# Shaping a minibinder for a Sel1 repeat protein

This site on a Sel1 repeat family protein from Morganellaceae mixes aromatic and aliphatic side chains with hydroxyls and charges. A binder must cover the greasy surface without depriving polar groups of partners.

Target sequence: MKNRWIKIIFFSTAIMLSGNTMADILVPDKVYSHDPDFLASSNIKMPNTKDEFYSLIKLADDGNSEANWMVSVIYQQSGNNVEAEKYYQRSIDRQDDYMGPSAVNLGYMYDKNNNIKKAMELFHQAGDAGYYGGYQAVGTEYFLGRDIPLDFEKARFYYKKAAELGCYECQYYIDNWDEVVKLKMKDLKIEK

Starting binder, with three helices: MMTREELEEWLKETKKKIEKATSVKELLKIMLDVMEVSKDNGYDPFDYVSDKLRKGFKRVKEKQ

In silico complex, binder last:
């Protein structure tokens, strides 16, 4: 009930208070994805109009996991973090086929909002569910050392776990670890 | 922080760098650069370049 009322109030308020801002916030004029090839491999047509996006939302709300994933990504790329989180969290709560990528993407949203603790929890949750992108993200946080202390031993450990789950690029880091560390240390000197 | 357009252009240029790379070390440096830029902009760093990196490493290793 609360979520249904929140959606109704949100639509009504946005229409009354802005010219075309509701369209920009809820349904973007141009769909953007971090990985257009990933979305293009979908069984569902990428929406190119507001009406097509509303149809995609209906499909997602009716229980289609792939549509729910696409809606999540489109909202995130359009800057609508409230709706993006809602749809990512739905995938996580259902533990559907997109729960891993959803948890990782939601984790990046929390990281961007200065909540590395929640981000790391979501990354671990994704990795623990068998999605290598979760452990890859954990390893990267230890490797970059920006929001948590740099720890090359932990970075290596989580990259290994990700490689065991199928992270191809992680395996190249593991196979060349001494060089990777040297490159990172060189970059740290340049950044300073 | 890049605008979306700047990030798209950076990714296009980065894909070209991967295609031109001739050594494992060069590809590893590109991977590090992708991590840093992606962290600065809050998205999965490998969504855009993973396939090209995989092909690049295979190409370079077969030449060595």
């Amino acid at each position: 009930m609360k979520n249904r009322w929140i959606k109704i109030i949100f639509f009504s308020t946005a229409i009354m208070l802005s010219g075309n801002t509701m369209a920009d916030i809820l349904v973007p004029d141009k769909v953007y994805s971090h990985d257009p090839d990933f979305l293009a491999s979908s069984n569902i047509k990428m929406p190119n109009t507001k009406d097509e996006f509303y149809s995609l939302i209906k499909l997602a709300d009716d229980g289609n996991s792939e549509a729910n994933w696409m809606v999540s990504v489109i909202y995130q790329q359009s800057g609508n973090n409230v709706e993006a989180e809602k749809y990512y969290q739905r995938s996580i709560d259902r533990q559907d086929d997109y729960m891993g990528p959803s948890a990782v993407n939601l984790g990046y949203m929390y990281d961007k909002n200065n909540n590395i603790k929640k981000a790391m929890e979501l990354f671990h949750q994704a990795g623990d569910a068998g999605y290598y992108g979760g452990y890859q993200a954990v390893g990267t946080e230890y490797f970059l050392g920006r929001d948590i202390p740099l720890d090359f031993e932990k970075a290596r450990f989580y990259y290994k776990k990700a490689a065991e789950l199928g992270c191809y690029e992680c395996q190249y880091y593991i196979d060349n670890w001494d060089e990777v560390v040297k490159l990172k240390m060189k970059d740290l000197k340049i950044e300073k | 922080m890049m605008t979306r357009e700047e990030l798209e252009e950076w990714l296009k240029e980065t894909k070209k760098k991967i295609e031109k790379a001739t050594s494992v070390k060069e590809l590893l440096k590109i991977m590090l650069d992708v991590m840093e830029v992606s962290k600065d902009n809050g998205y999965d760093p490998f969504d855009y370049v993973s396939d090209k990196l995989r092909k690049g490493f295979k190409r370079v290793k077969e030449k060595q």

All structures and outcomes here are model predictions, untested by experiment. Each round mutates the template, the best design so far. Residues belong to the binder unless assigned to the target.

## The central helix and its flanks

Round 1 changes L to F at position 32, M to E at 35, D to E at 47 and S to D at 50. In helix 2, L32 and M35 lie against target F143 and Y173. In helix 3, D47 grazes the target and S50 hydrogen-bonds to target E169.

Predicted binding is stronger, and this becomes the template. In a shifted pose, F32 adds contact with target V180, while E35 hydrogen-bonds to target T140, Y159 and Y173. Fuller packing and satisfied hydroxyls may outweigh placing D50 near the like-charged target E169, though no mutation is isolated.

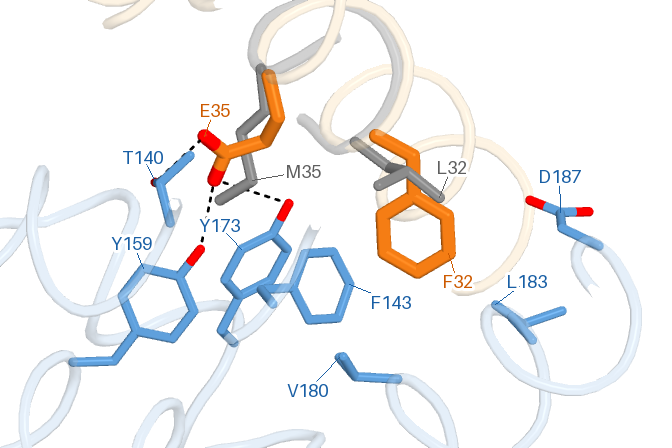
L to F at 32 and M to E at 35 (old gray, new orange), with target T140, F143, Y159 and Y173 in blue. Dashes in these pictures mark polar contacts in a single prediction; the discussion ignores those that don't recur across predictions.

Round 2 changes R to K at position 4, E to D at 36, F to R at 46 and Y to E at 48. E36 pairs with target R146, F46 meets target E169, and Y48 covers target F10 and F11. The modelled interaction gets weaker. D36 keeps the salt bridge, but R46 hydrogen-bonds to target T140 while E35 loses that bond, suggesting competition.

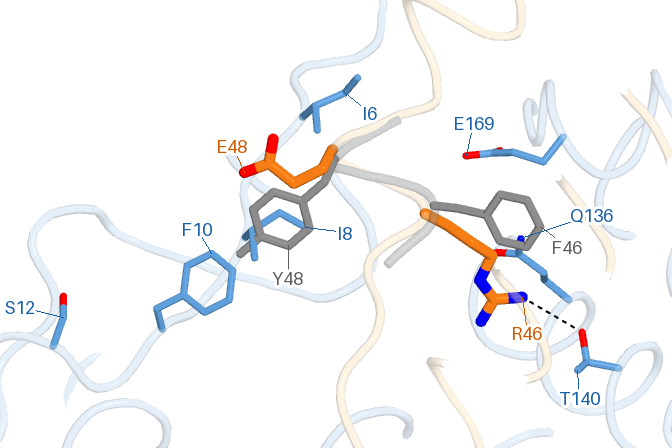
Y to E at 48 and F to R at 46, with target F10, T140 and E169.

Round 3 changes L to V at position 7, E to K at 35 and L to I at 53. Only E35, among the target's hydroxyls, is closely engaged. The set is predicted to impair binding. The pose moves, and K35 pairs with target E169 but lacks the tyrosine hydrogen bonds, plausibly because lysine cannot accept them.

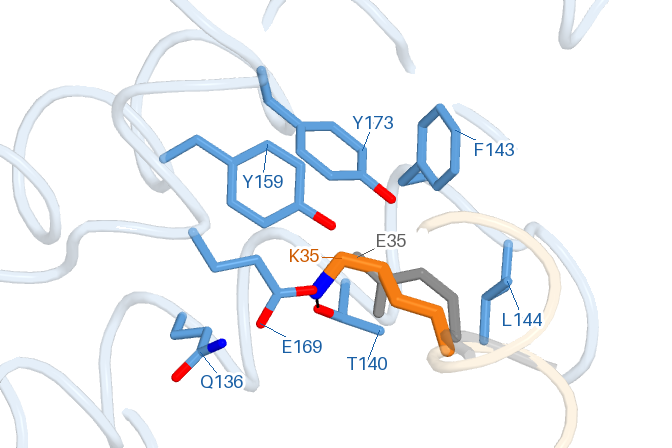
E to K at 35, with target Y159, E169 and Y173.

Round 4 changes L to A at position 7, E to D at 35 and F to M at 57, whose ring rests on target Y172. Predicted binding is weaker. M57 keeps that contact, but D35 hydrogen-bonds only to target Y173. Aspartate preserves the charge yet seems too short to reach the other hydroxyls.

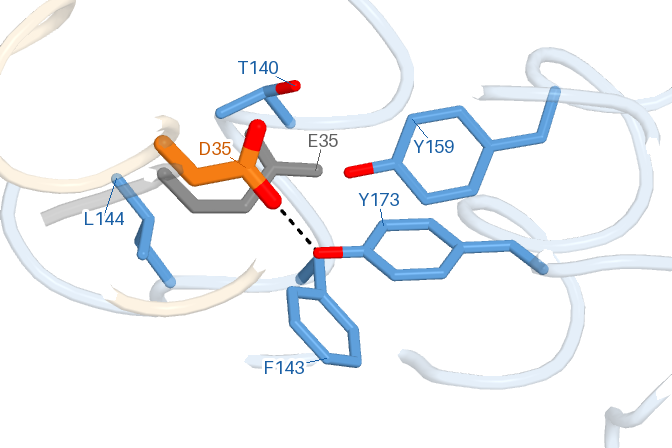
E to D at 35, with target T140, Y159 and Y173.

## The rim and the third helix

Round 5 changes V to A at position 24, K to Q at 25, S to T at 38 and F to Y at 57. V24 and S38 skim the target, while K25 and F57 meet target L183 and Y172. By the model, this variant is less likely to bind. Despite added rim contacts, E35 loses its bond to target T140, perhaps an indirect cost.

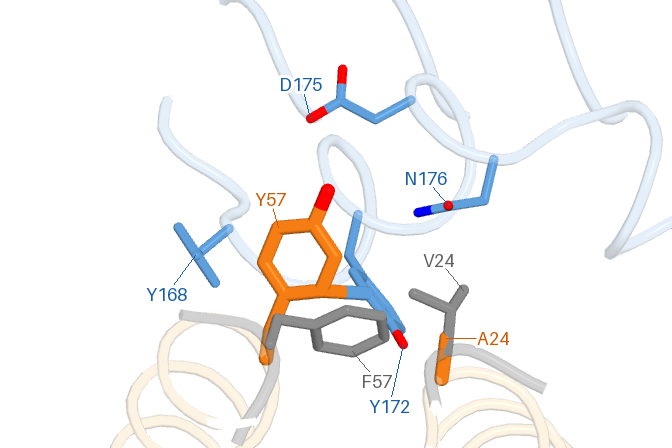
F to Y at 57 and V to A at 24, with target Y172 and N176.

Round 6 changes V to K at position 24, F to R at 46, E to P at 47 and Y to E at 48. The old helix 3 residues touch target E169, K7, F10 and F11. Predicted binding is much weaker. K24 gains a salt bridge to target E179, but position 48 loses its aromatic packing and E35 its bond to target Y173. Proline may also disturb the helix.

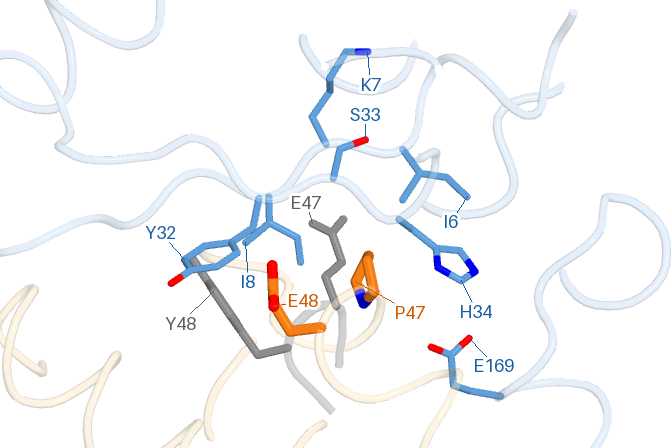
E to P at 47 and Y to E at 48, with target I6, K7 and Y32.

Round 7 changes L to Y at position 11, outside the interface, along with E to M at 35, Y to I at 48 and F to L at 57, all of which touch target aromatics. The combination is predicted to be damaging. The binder shifts, I48 disengages, and M35 packs without hydrogen bonds, suggesting that greasy contact cannot replace glutamate's network.

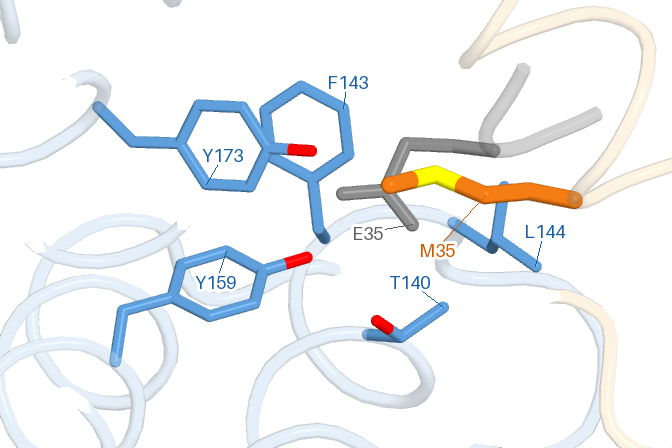
E to M at 35, with target T140, F143 and L144.

Round 8 changes M to L at position 31, Y to I at 48 and F to V at 57. M31 lies across target E169, Y172 and Y173. These mutations are predicted to be tolerated, with no clear gain, so the template stays. L31 and V57 retain tyrosine contacts and I48 finds target Y32, so other hydrophobic shapes apparently serve here.

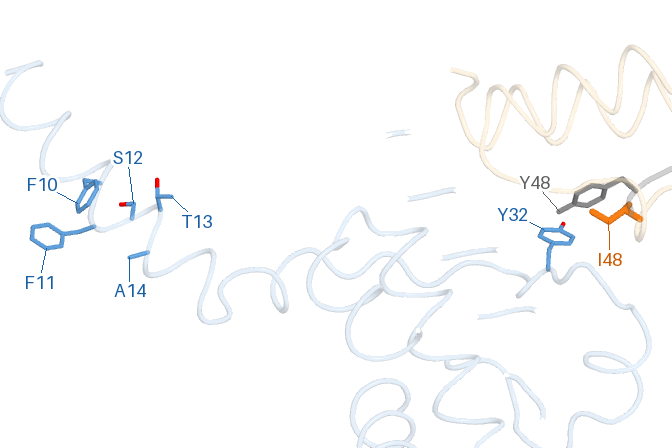
Y to I at 48, with target F10, F11 and Y32.

Round 9 changes L to I at position 7, N to D at 41, R to K at 54 and F to K at 57. Only F57 is firmly in contact, with target Y172. The modelled interaction gets far weaker. K57 still meets that ring, and the contacts offer no clear explanation. Lysine might upset the binder's own packing.

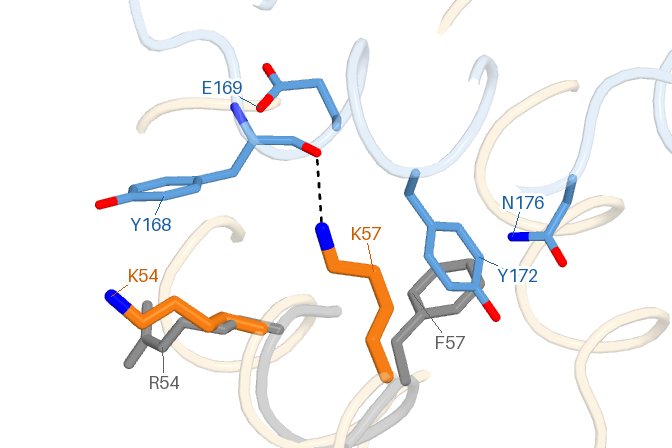
F to K at 57 and R to K at 54, with target Y168 and Y172.

## The hydrophobic face

Round 10 changes L to R at position 28, E to T at 35, F to M at 46 and E to D at 47. L28 nestles among target Y173, V180 and L183, along the helix from E35's hydrogen bonds. Predicted binding is far weaker, and no reliable pose emerges. Burying a charge while shortening residue 35 is a plausible cause.

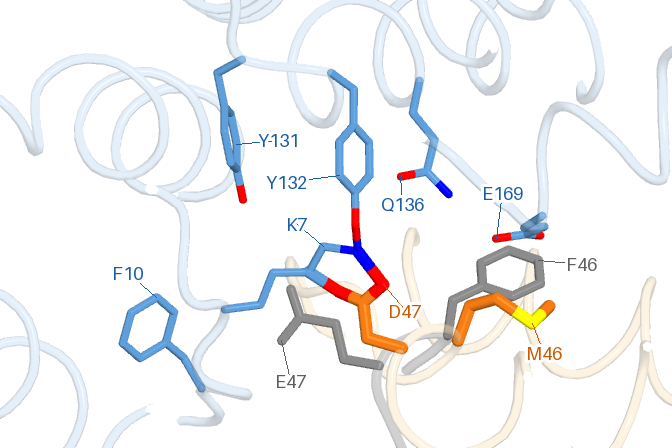
E to D at 47 and F to M at 46, with target K7 and E169.

Round 11 changes L to Y at position 7, K to W at 25, M to L at 31 and E to D at 47. K25, M31 and E47 touch target L183, Y172 and K7, respectively. The set is predicted to impair binding severely. The latter contacts, with target Y172 and K7, disappear, but this hardly explains so large a drop, and L31 is tolerated in round 8.

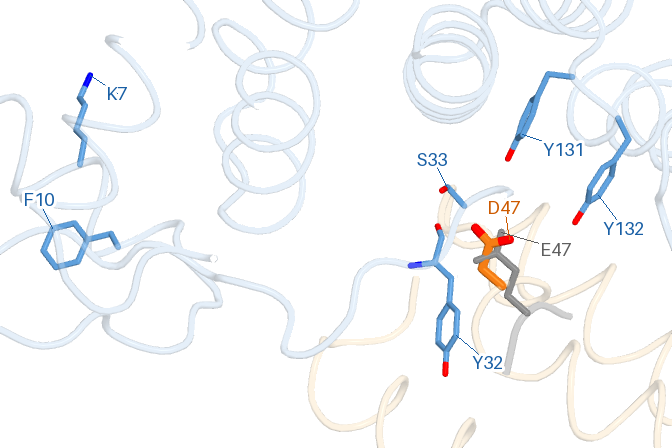
E to D at 47, with target K7, Y131 and Y132.

Round 12 changes M to K at position 31, D to N at 40, D to A at 44 and F to V at 57. M31 and F57 meet target tyrosines, D40 pairs with target R146, and D44 sits near target E169. The model finds binding much less likely and cannot place the binder with confidence. Charging position 31 and neutralizing position 40 may both contribute.

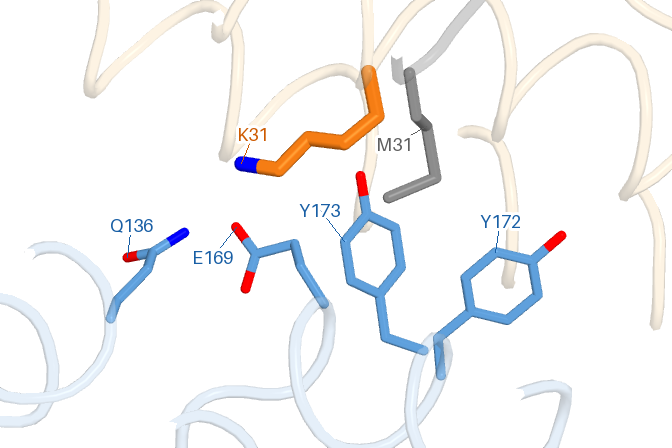
M to K at 31, with target E169, Y172 and Y173.

## The loop and the helix leading into it

Round 13 changes Y to F at position 43, D to N at 44 and G to A at 56. Y43 brushes target Y108, D44 faces the acidic target E169, and G56 has no lasting contact.

The mutations are predicted to improve binding and join the template. N44 hydrogen-bonds to target Q136, and neither it nor D50 now puts a like charge beside target E169. Reduced repulsion is a likely reason, although A56 may also steady helix 3.

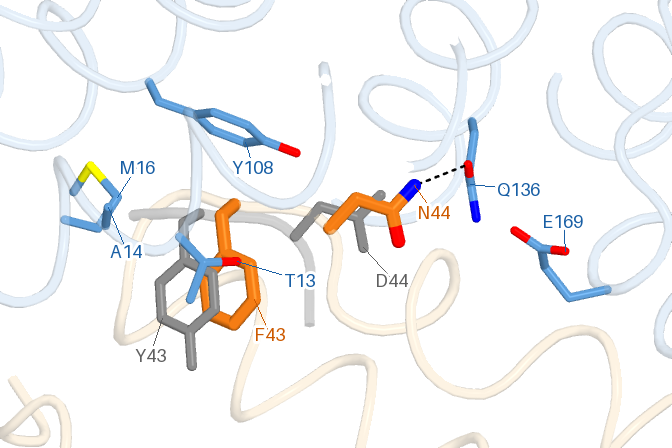
D to N at 44 and Y to F at 43, with target Y108, Q136 and E169.

Round 14 changes E to P at position 35, F to L at 43 and E to I at 47. E35 holds its hydroxyl network, while the others only graze the target. Predicted binding is much weaker. The pose shifts, the network vanishes and F32 leaves target Y173. Proline probably also distorts helix 2.

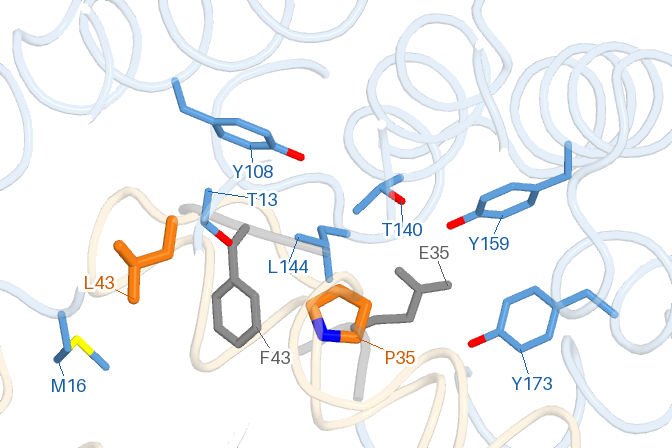
E to P at 35 and F to L at 43, with target Y108, T140 and Y173.

Round 15 changes R to Q at position 4, L to M at 7 and L to D at 28. Only L28 is well packed, against a patch including target V180 and L183. The result is predicted to be highly damaging. D28 instead hydrogen-bonds to target Y172 as the binder moves, and E35 and N44 lose bonds. The greasy patch presumably disfavors a carboxylate.

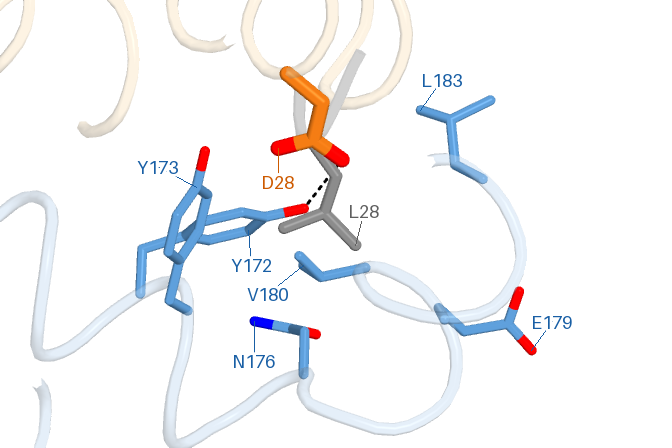
L to D at 28, with target Y172, V180 and L183.

Round 16 changes R to N at position 4, K to L at 29, F to L at 32 and Y to N at 48. R4 and K29 make glancing contacts, F32 sits centrally, and Y48 now touches target I9. The modelled interaction gets weaker. In an altered pose, L32 misses target V180 and K184, and N44 loses its bond. The larger ring probably fills this space better.

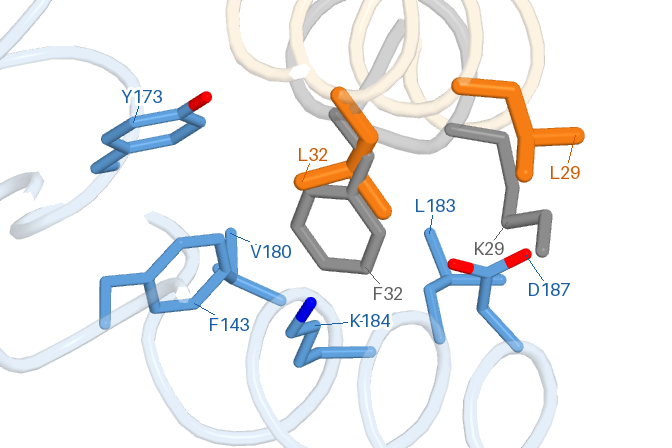
F to L at 32 and K to L at 29, with target F143, V180 and L183.

## The charged edge

Round 17 changes E to R at position 35, E to M at 36, K to D at 39 and F to Q at 43. Beside E35's network, E36 pairs with target R146, and K39 with target D111, E141 and D147. Predicted binding is far weaker. R35 reaches target E169 in a shifted pose, but the network and those salt bridges are gone, suggesting badly matched charges.

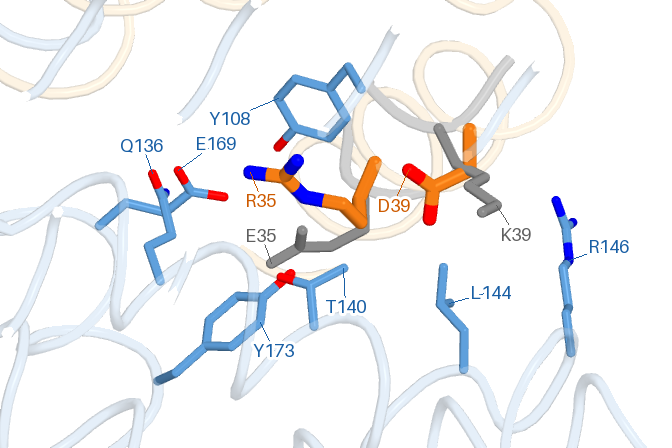
E to R at 35 and K to D at 39, with target L144, R146 and E169.

Round 18 changes D to E at position 40, F to T at 43 and N to S at 44. D40 pairs with target R146, F43 skims target Y108, and N44 bonds to target Q136. The set is predicted to impair binding. Both the salt bridge and the hydrogen bond disappear, so side-chain length seems to matter even when polarity is preserved.

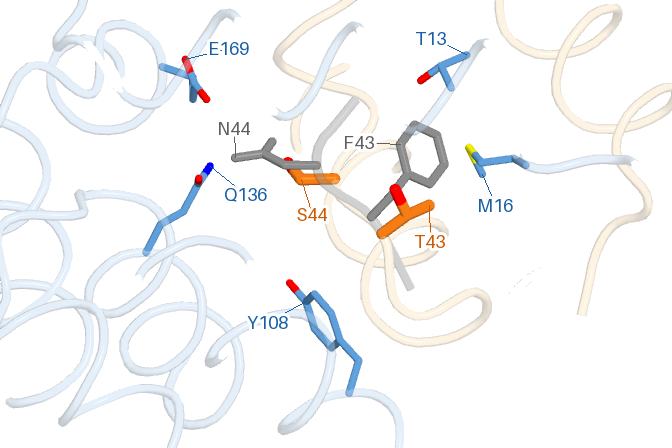
N to S at 44 and F to T at 43, with target Y108 and Q136.

## The whole interface

The best design carries the mutations of rounds 1 and 13, and its predicted binding is far stronger than the starting binder's.

Final sequence: MMTREELEEWLKETKKKIEKATSVKELLKIMFDVEEVSKDNGFNPFEYVDDKLRKAFKRVKEKQ

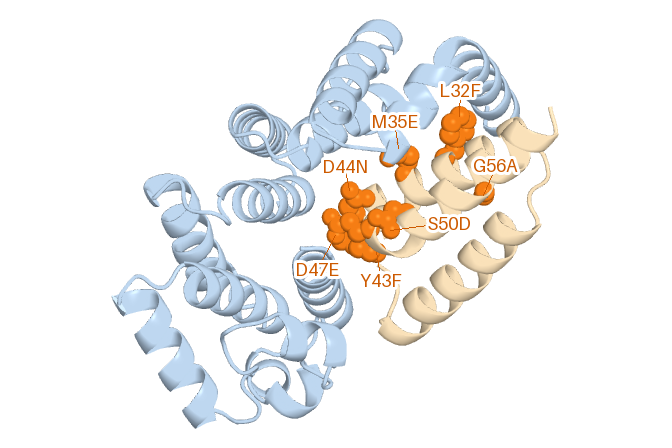
The final complex, with the target pale blue, the binder pale orange and side chains that differ from the start as orange spheres.

Because mutations come in groups, preferences at single positions are inferences. The predictions favor an interface carried by helix 2, with leucine at 28 and phenylalanine at 32 on the target's hydrophobic patch, and glutamate at 35 reaching target T140, Y159 and Y173. They favor E36 and D40 beside target R146, lysine at 39 among the target's acids, and a neutral amide at 44 for target Q136. Positions 31 and 57 appear to want hydrophobic side chains, with some freedom of shape.

The predictions argue against charges at 28, 31 or 57, reversed charges at 35 or 39, a shorter acid at 35, arginine at 46 together with glutamate at 48, and proline in the contacting helices.